Biochemist: The target is the FKBP-type prolyl isomerase domain of trigger factor from Desulfosudis oleivorans. Where does our nanobody sit?

Structural biologist: Against a hydrophobic patch formed by strands, loops and a helix, with polar residues around it. All structures and binding effects here are computed, not measured.

Biochemist: Both chains are numbered sequentially, without an antibody scheme.

Target: KDAAIIDYQARLDGQPVADLPDEQEFHLRIGSGAIDKTFDQQVVGMTVGETRTFEVTFPETHGSKTLAGNTISFTVTLKSLKEEILP

Starting nanobody: EVQLVESGGGLVQTGDSLRLSCAASGSISSLYYAAWFRQAPGKQRELVARVYFLDYKEYADFAKVRFTISRDTAKQTVYLQMSSLRPEDTAVYYCAVRRRSDTYWGQGTQVTVSS

The two are predicted to dock like this:
Amino acid sequence: KDAAIIDYQARLDGQPVADLPDEQEFHLRIGSGAIDKTFDQQVVGMTVGETRTFEVTFPETHGSKTLAGNTISFTVTLKSLKEEILP
Amino acid sequence: EVQLVESGGGLVQTGDSLRLSCAASGSISSLYYAAWFRQAPGKQRELVARVYFLDYKEYADFAKVRFTISRDTAKQTVYLQMSSLRPEDTAVYYCAVRRRSDTYWGQGTQVTVSS
């Protein structure tokens, strides 16, 4: 599947999330099902150059103390798409 | 460029626990995934566990109950907690991380489990 090159900002109640600092040119594999379905589906539906803000709610059982039980607001800009070559 | 150094391996007995550490020379918050693989002599390298962006985790079937992958962003370290070790877990364990389009590997740490 393809890799999306994104910029993102994560906020919890309007505040930066400690383990998710703002990132530029983050390489995200899309369509794999390896991460949150909502996040993946949002990015798959974006057009290059688009910025979209959406929320992801993490279950209480999620393995990250920072994320578990919280709703995180992500602002994502899709910079480009690349073909991903798997090892 | 990311450099990885594994540690924590050694000789242990069946039933013991062991924690492997992988120190990264750089922020692991920008990684798409971090993972542990293992390779026994004469066998193919196989995935043990992987932790993706947003802390989503994937385990090999043999590891699901007995092993836990985690990461500590402040220490820039990835861990593999292994419990109920068995002789078949004997292998060199390798840390790997994917940053952007590149995958980086450590040199490996030996784990030997005696009966």

Every change is in the nanobody, and each step is compared with the template, the best design so far. What does F53I/S101L do?

Structural biologist: It ranks far lower. In the template, CDR2's F53 lies against target Y8, F26, L28 and F39, while CDR3's S101 only grazes target H27. The variant has no reliable pose. Losing the aromatic ring may matter, but the changes cannot be separated.

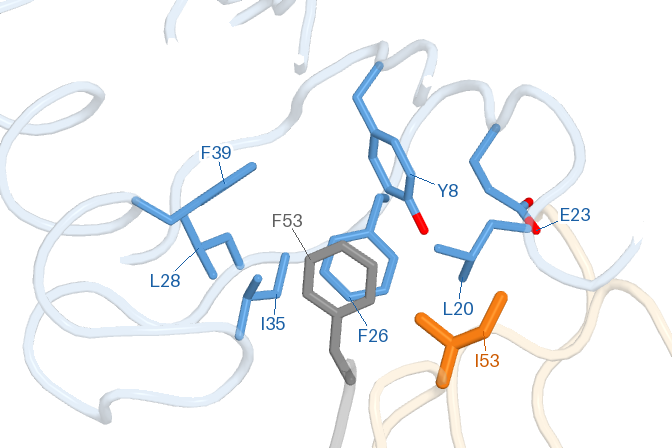
F53I near target Y8, F26, L28 and F39, with the old side chain gray, the new orange and target residues blue. In every panel, a dashed line is a polar contact in that particular model; the text goes by what most predictions agree on, which may be fewer bonds.

Biochemist: And F53W?

Structural biologist: Predicted affinity increases. Tryptophan keeps phenylalanine's partners and adds target L20, I35 and F74, suggesting that the larger ring fills the patch better. Nanobody Y32 and S101 gain hydrogen bonds to the target's R29 backbone and H27, respectively, although some contacts go, including R98's salt bridge to target E84. This becomes the template.

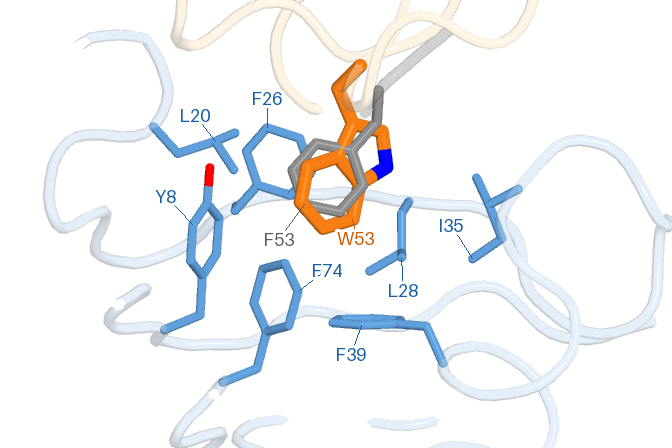
F53W among target Y8, L20, F26, L28, I35, F39 and F74.

Biochemist: What about Y52H/R100T?

Structural biologist: It is predicted to bind much worse. Y52 in CDR2 rests on target A34, and R100 in CDR3 on target H27. With both shortened, no convincing pose emerges, and either could be responsible.

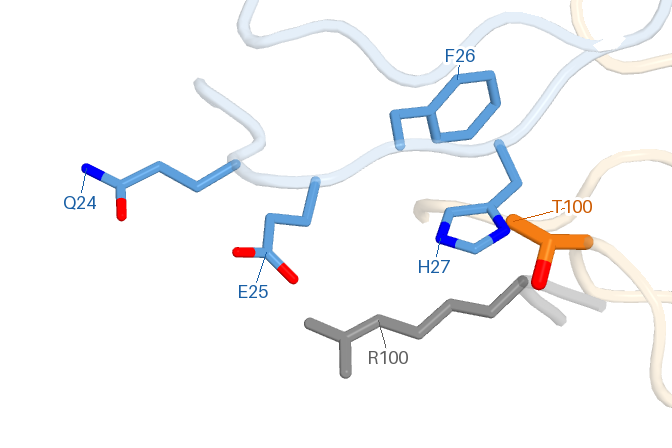
R100T, laid onto the earlier pose, near target E25 and H27.

Biochemist: R100Y on its own?

Structural biologist: That ranks lower. Tyrosine still contacts target H27, but neighboring S101 loses a hydrogen bond to it. A rigid ring may suit this strand less than arginine's flexible chain.

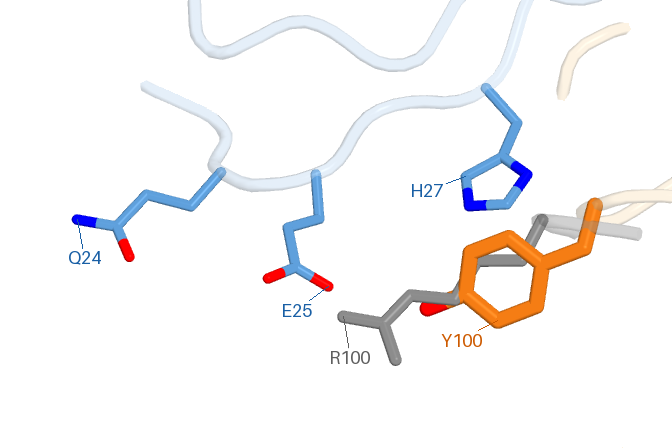
R100Y beside target Q24, E25 and H27.

Biochemist: How does Y52L fare?

Structural biologist: Predicted affinity decreases sharply. Leucine only brushes target A34 and its neighbors, and the pose shifts. In CDR1, S29 leaves target P21, while Y32 trades target L28 and its R29 hydrogen bond for F26. Tyrosine may help set the nanobody's orientation.

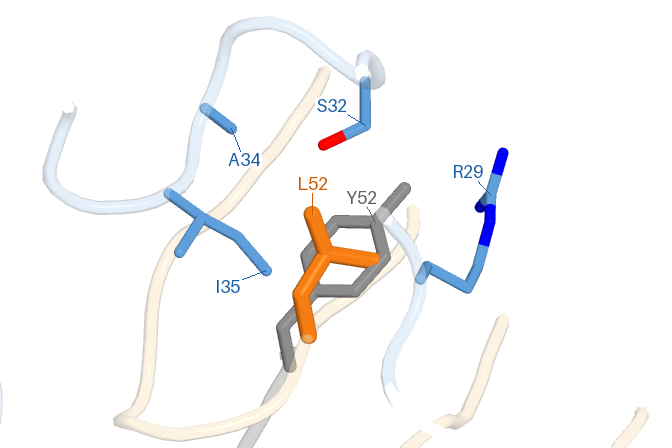
Y52L near target R29, S32 and A34.

Biochemist: Next door, L54Y?

Structural biologist: It is predicted to be very damaging. Leucine nestles among target L20, F58, L67 and F74, with its backbone hydrogen-bonded to H62. Tyrosine yields no dependable pose, perhaps because its ring is too bulky for that space.

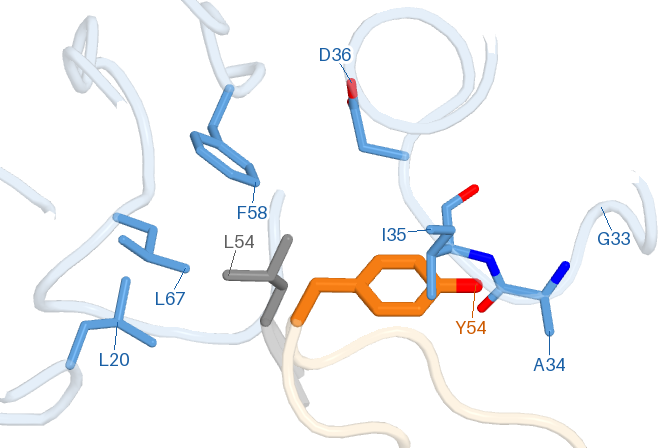
L54Y, laid onto the earlier pose, near target L20, F58 and L67.

Biochemist: What happens with S29T/S101A?

Structural biologist: The pair is predicted to be advantageous. Threonine keeps serine's contact with target P21, adds D19 and hydrogen-bonds to E23. Alanine gives up the side-chain hydrogen bond to target H27 but retains the backbone one. Threonine's new contacts are a plausible explanation, though neither change is isolated. Both join W53 in the template.

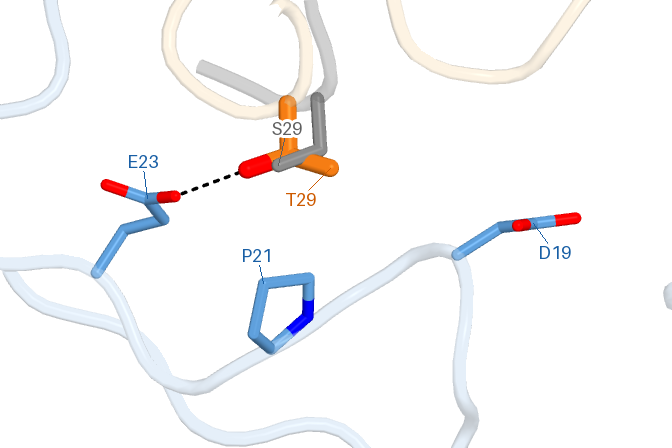
S29T beside target D19, P21 and E23.

Biochemist: Back in CDR2, D55T?

Structural biologist: It ranks much lower. Aspartate hydrogen-bonds to the target's S64 backbone; threonine touches H62, G63 and S64 without that bond. Despite new contacts elsewhere, L54 loses target F74, and R100 and framework T73 lose hydrogen bonds to the target's E25 backbone and D19, respectively. Aspartate may hold this loop in place.

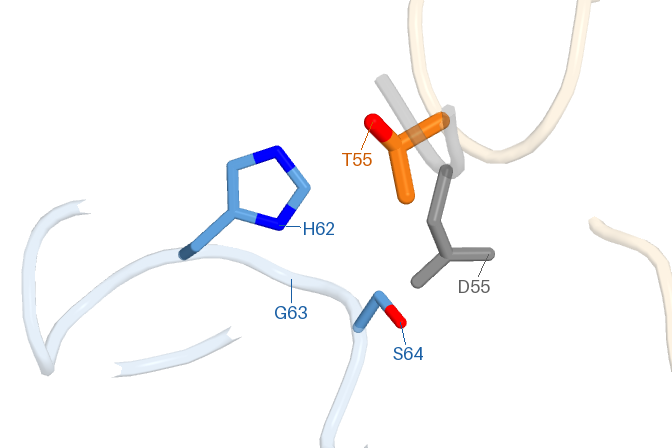
D55T against target H62, G63 and S64.

Biochemist: And W53I?

Structural biologist: Predicted affinity decreases steeply. In this template, tryptophan hydrogen-bonds to target Y8 as well as covering the hydrophobic patch. Isoleucine gives no credible pose; it cannot make that bond and probably leaves much of the space empty.

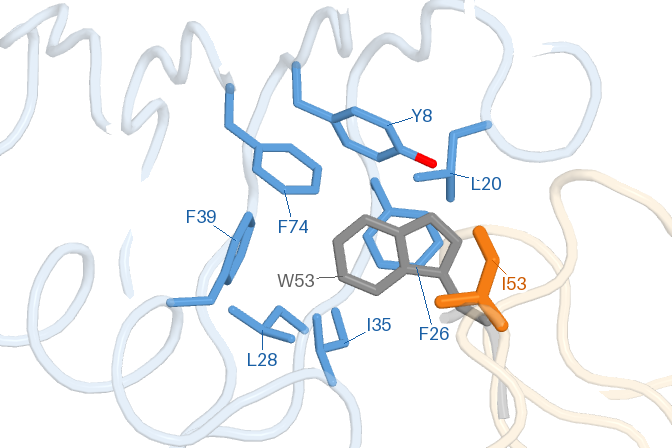
W53I among target Y8, L20, F26, L28, F39 and F74.

Biochemist: What of T29I/Y52F?

Structural biologist: It is predicted to bind far worse. Both changes remove a hydroxyl. I29 has no stable target contact, so threonine's bond to target E23 is gone. F52 keeps target A34 and adds L86, while nanobody Y32 and T73 lose their hydrogen bonds. The blame cannot be divided.

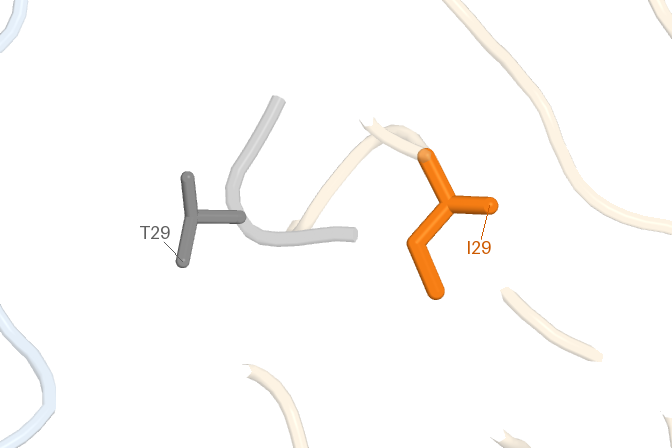
T29I, with the old binder laid onto the new pose and no target residue close enough to draw.

Biochemist: How about S30K/L54F?

Structural biologist: That ranks far lower, with no trustworthy pose. S30 in CDR1 only skims target E23 and F26, whereas L54 sits among target L20, F58 and F74. Crowding by phenylalanine would fit the tyrosine result, but lysine may contribute.

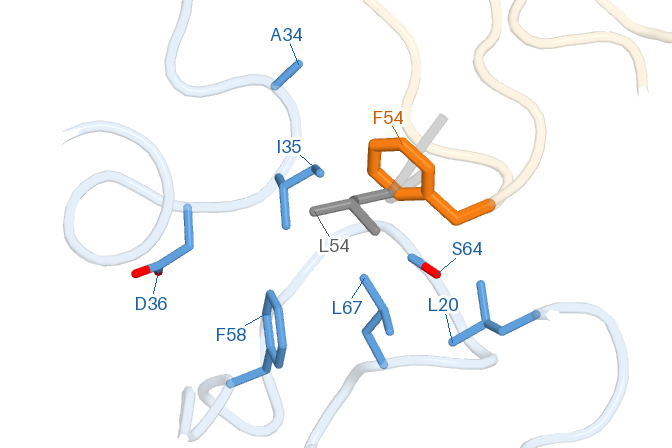
L54F near target L20, F58 and L67.

Biochemist: And S30T/L54F?

Structural biologist: Predicted affinity again decreases greatly. The nanobody adopts a different pose: T30 has no lasting contact, and F54 meets target L86 instead of leucine's partners. The shared change suggests that a ring fits poorly at 54, without proving it.

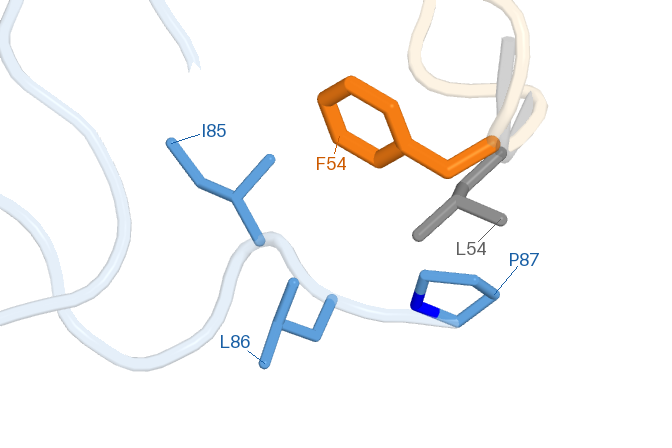
L54F near target I85, L86 and P87, with the old binder laid onto the new pose.

Biochemist: What does R100Y do on the current template?

Structural biologist: Here it is predicted to be strongly damaging. Tyrosine keeps contact with target H27 but lacks arginine's hydrogen bond to the E25 backbone, and nanobody L54 loses target F58. Having that bond to lose may explain the larger penalty.

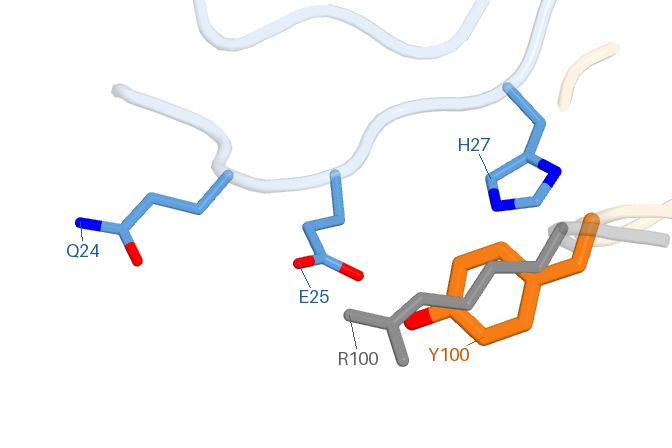
R100Y alongside target Q24, E25 and H27.

Biochemist: Then S30N/D55N?

Structural biologist: It ranks lower. N30 gains hydrogen bonds to target E23 and the Q24 backbone, and N55 bonds to the target's G63 backbone instead of S64's. However, T29 loses target P21, W53 its bond to Y8, and L54 its contact with F58. New bonds at the rim apparently do not compensate.

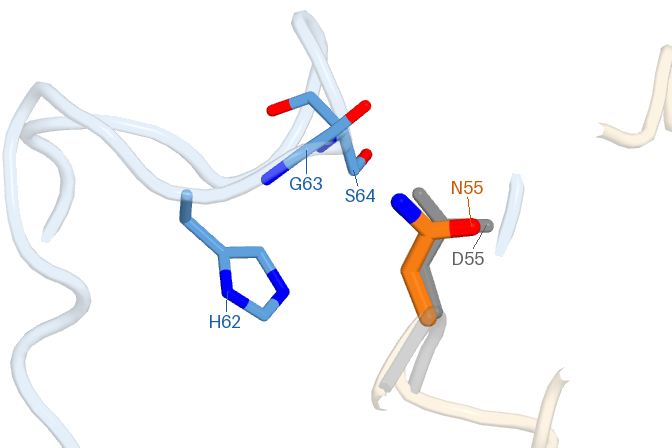
D55N beside target H62, G63 and S64.

Biochemist: What about W53M?

Structural biologist: It is predicted to bind much worse, and no reliable pose appears. Methionine is hydrophobic, but presumably too slender to replace a broad ring spanning target Y8, L20, F26, L28, F39 and F74.

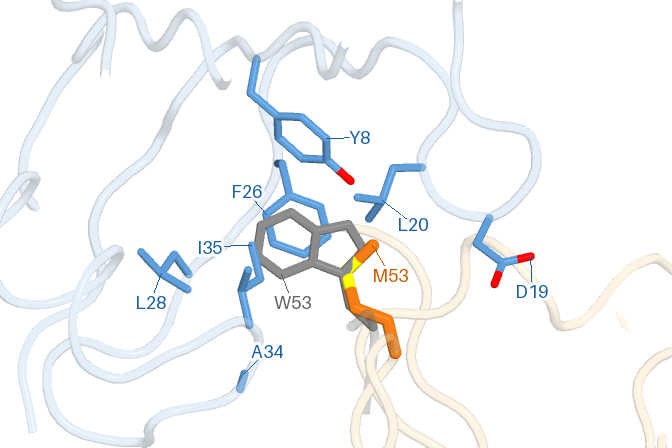
W53M near target Y8, L20, F26 and L28.

Biochemist: And S30V/W53F?

Structural biologist: Predicted affinity decreases substantially. Valine reaches target P21 and E23, while nanobody T29 loses P21. Phenylalanine gives up target L20, F74 and the Y8 hydrogen bond. That agrees with the earlier preference for tryptophan, though valine may share the cost.

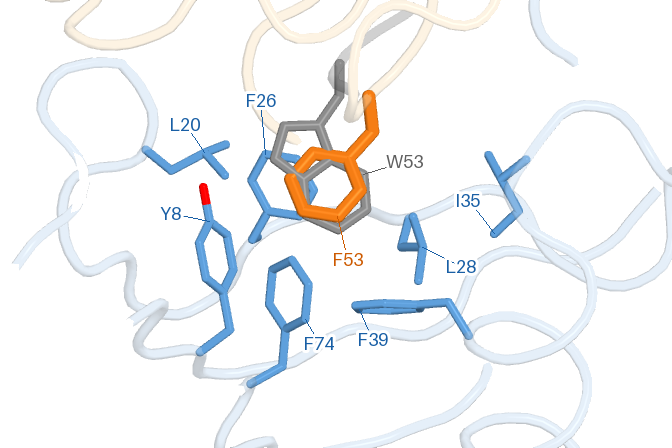
W53F among target Y8, F26, L28 and F39.

Biochemist: How does L31I/Y52L compare?

Structural biologist: It ranks far lower. Either residue at 31, in CDR1, scarcely reaches target F26, and L52 only grazes target A34. Some contacts appear elsewhere, but nanobody Y32, T73 and R100 lose hydrogen bonds. Y52L was already unfavorable alone, so L31I's effect is unclear.

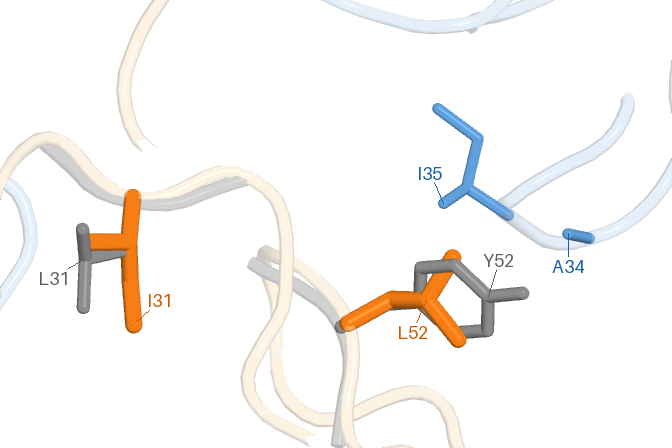
Y52L and L31I, with target A34 and I35.

Biochemist: Which design is best overall?

Structural biologist: The one carrying S29T/F53W/S101A. It ranks higher than the start and has a confidently predicted interface.

Final nanobody: EVQLVESGGGLVQTGDSLRLSCAASGSITSLYYAAWFRQAPGKQRELVARVYWLDYKEYADFAKVRFTISRDTAKQTVYLQMSSLRPEDTAVYYCAVRRRADTYWGQGTQVTVSS

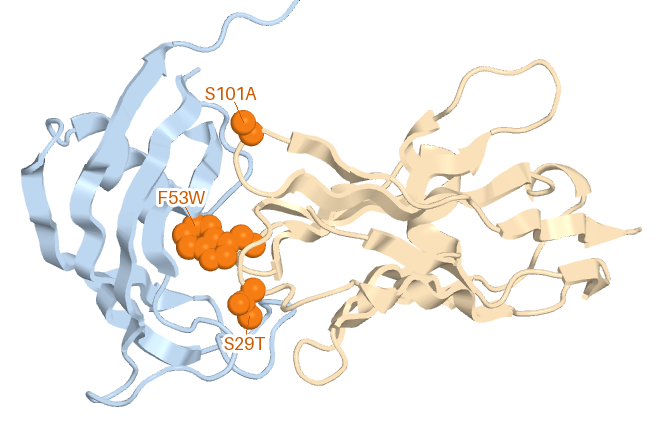
The whole final complex, with the target pale blue, the binder pale orange and side chains that differ from the start as orange spheres.

Biochemist: So what does this target want?

Structural biologist: The predictions favor a core built on CDR2: tryptophan at 53 to cover the hydrophobic patch and bond to target Y8, leucine at 54 against target L20, F58 and F74, and aspartate at 55 for the target's S64 backbone. They also favor tyrosine at 52, though its modest contact with target A34 does not fully explain why. Nanobody Y56, bonded to target D36, and Y32, bonded to the R29 backbone, support the interface but are never varied.

Around that core, they favor arginine at 100 along target E25 and H27, and threonine at 29, bonded to target E23, paired with alanine at 101, whose backbone holds target H27. They argue against smaller side chains at 53, aromatic rings at 54, leucine at 52, threonine at 55, tyrosine at 100, and gaining rim contacts at the core's expense.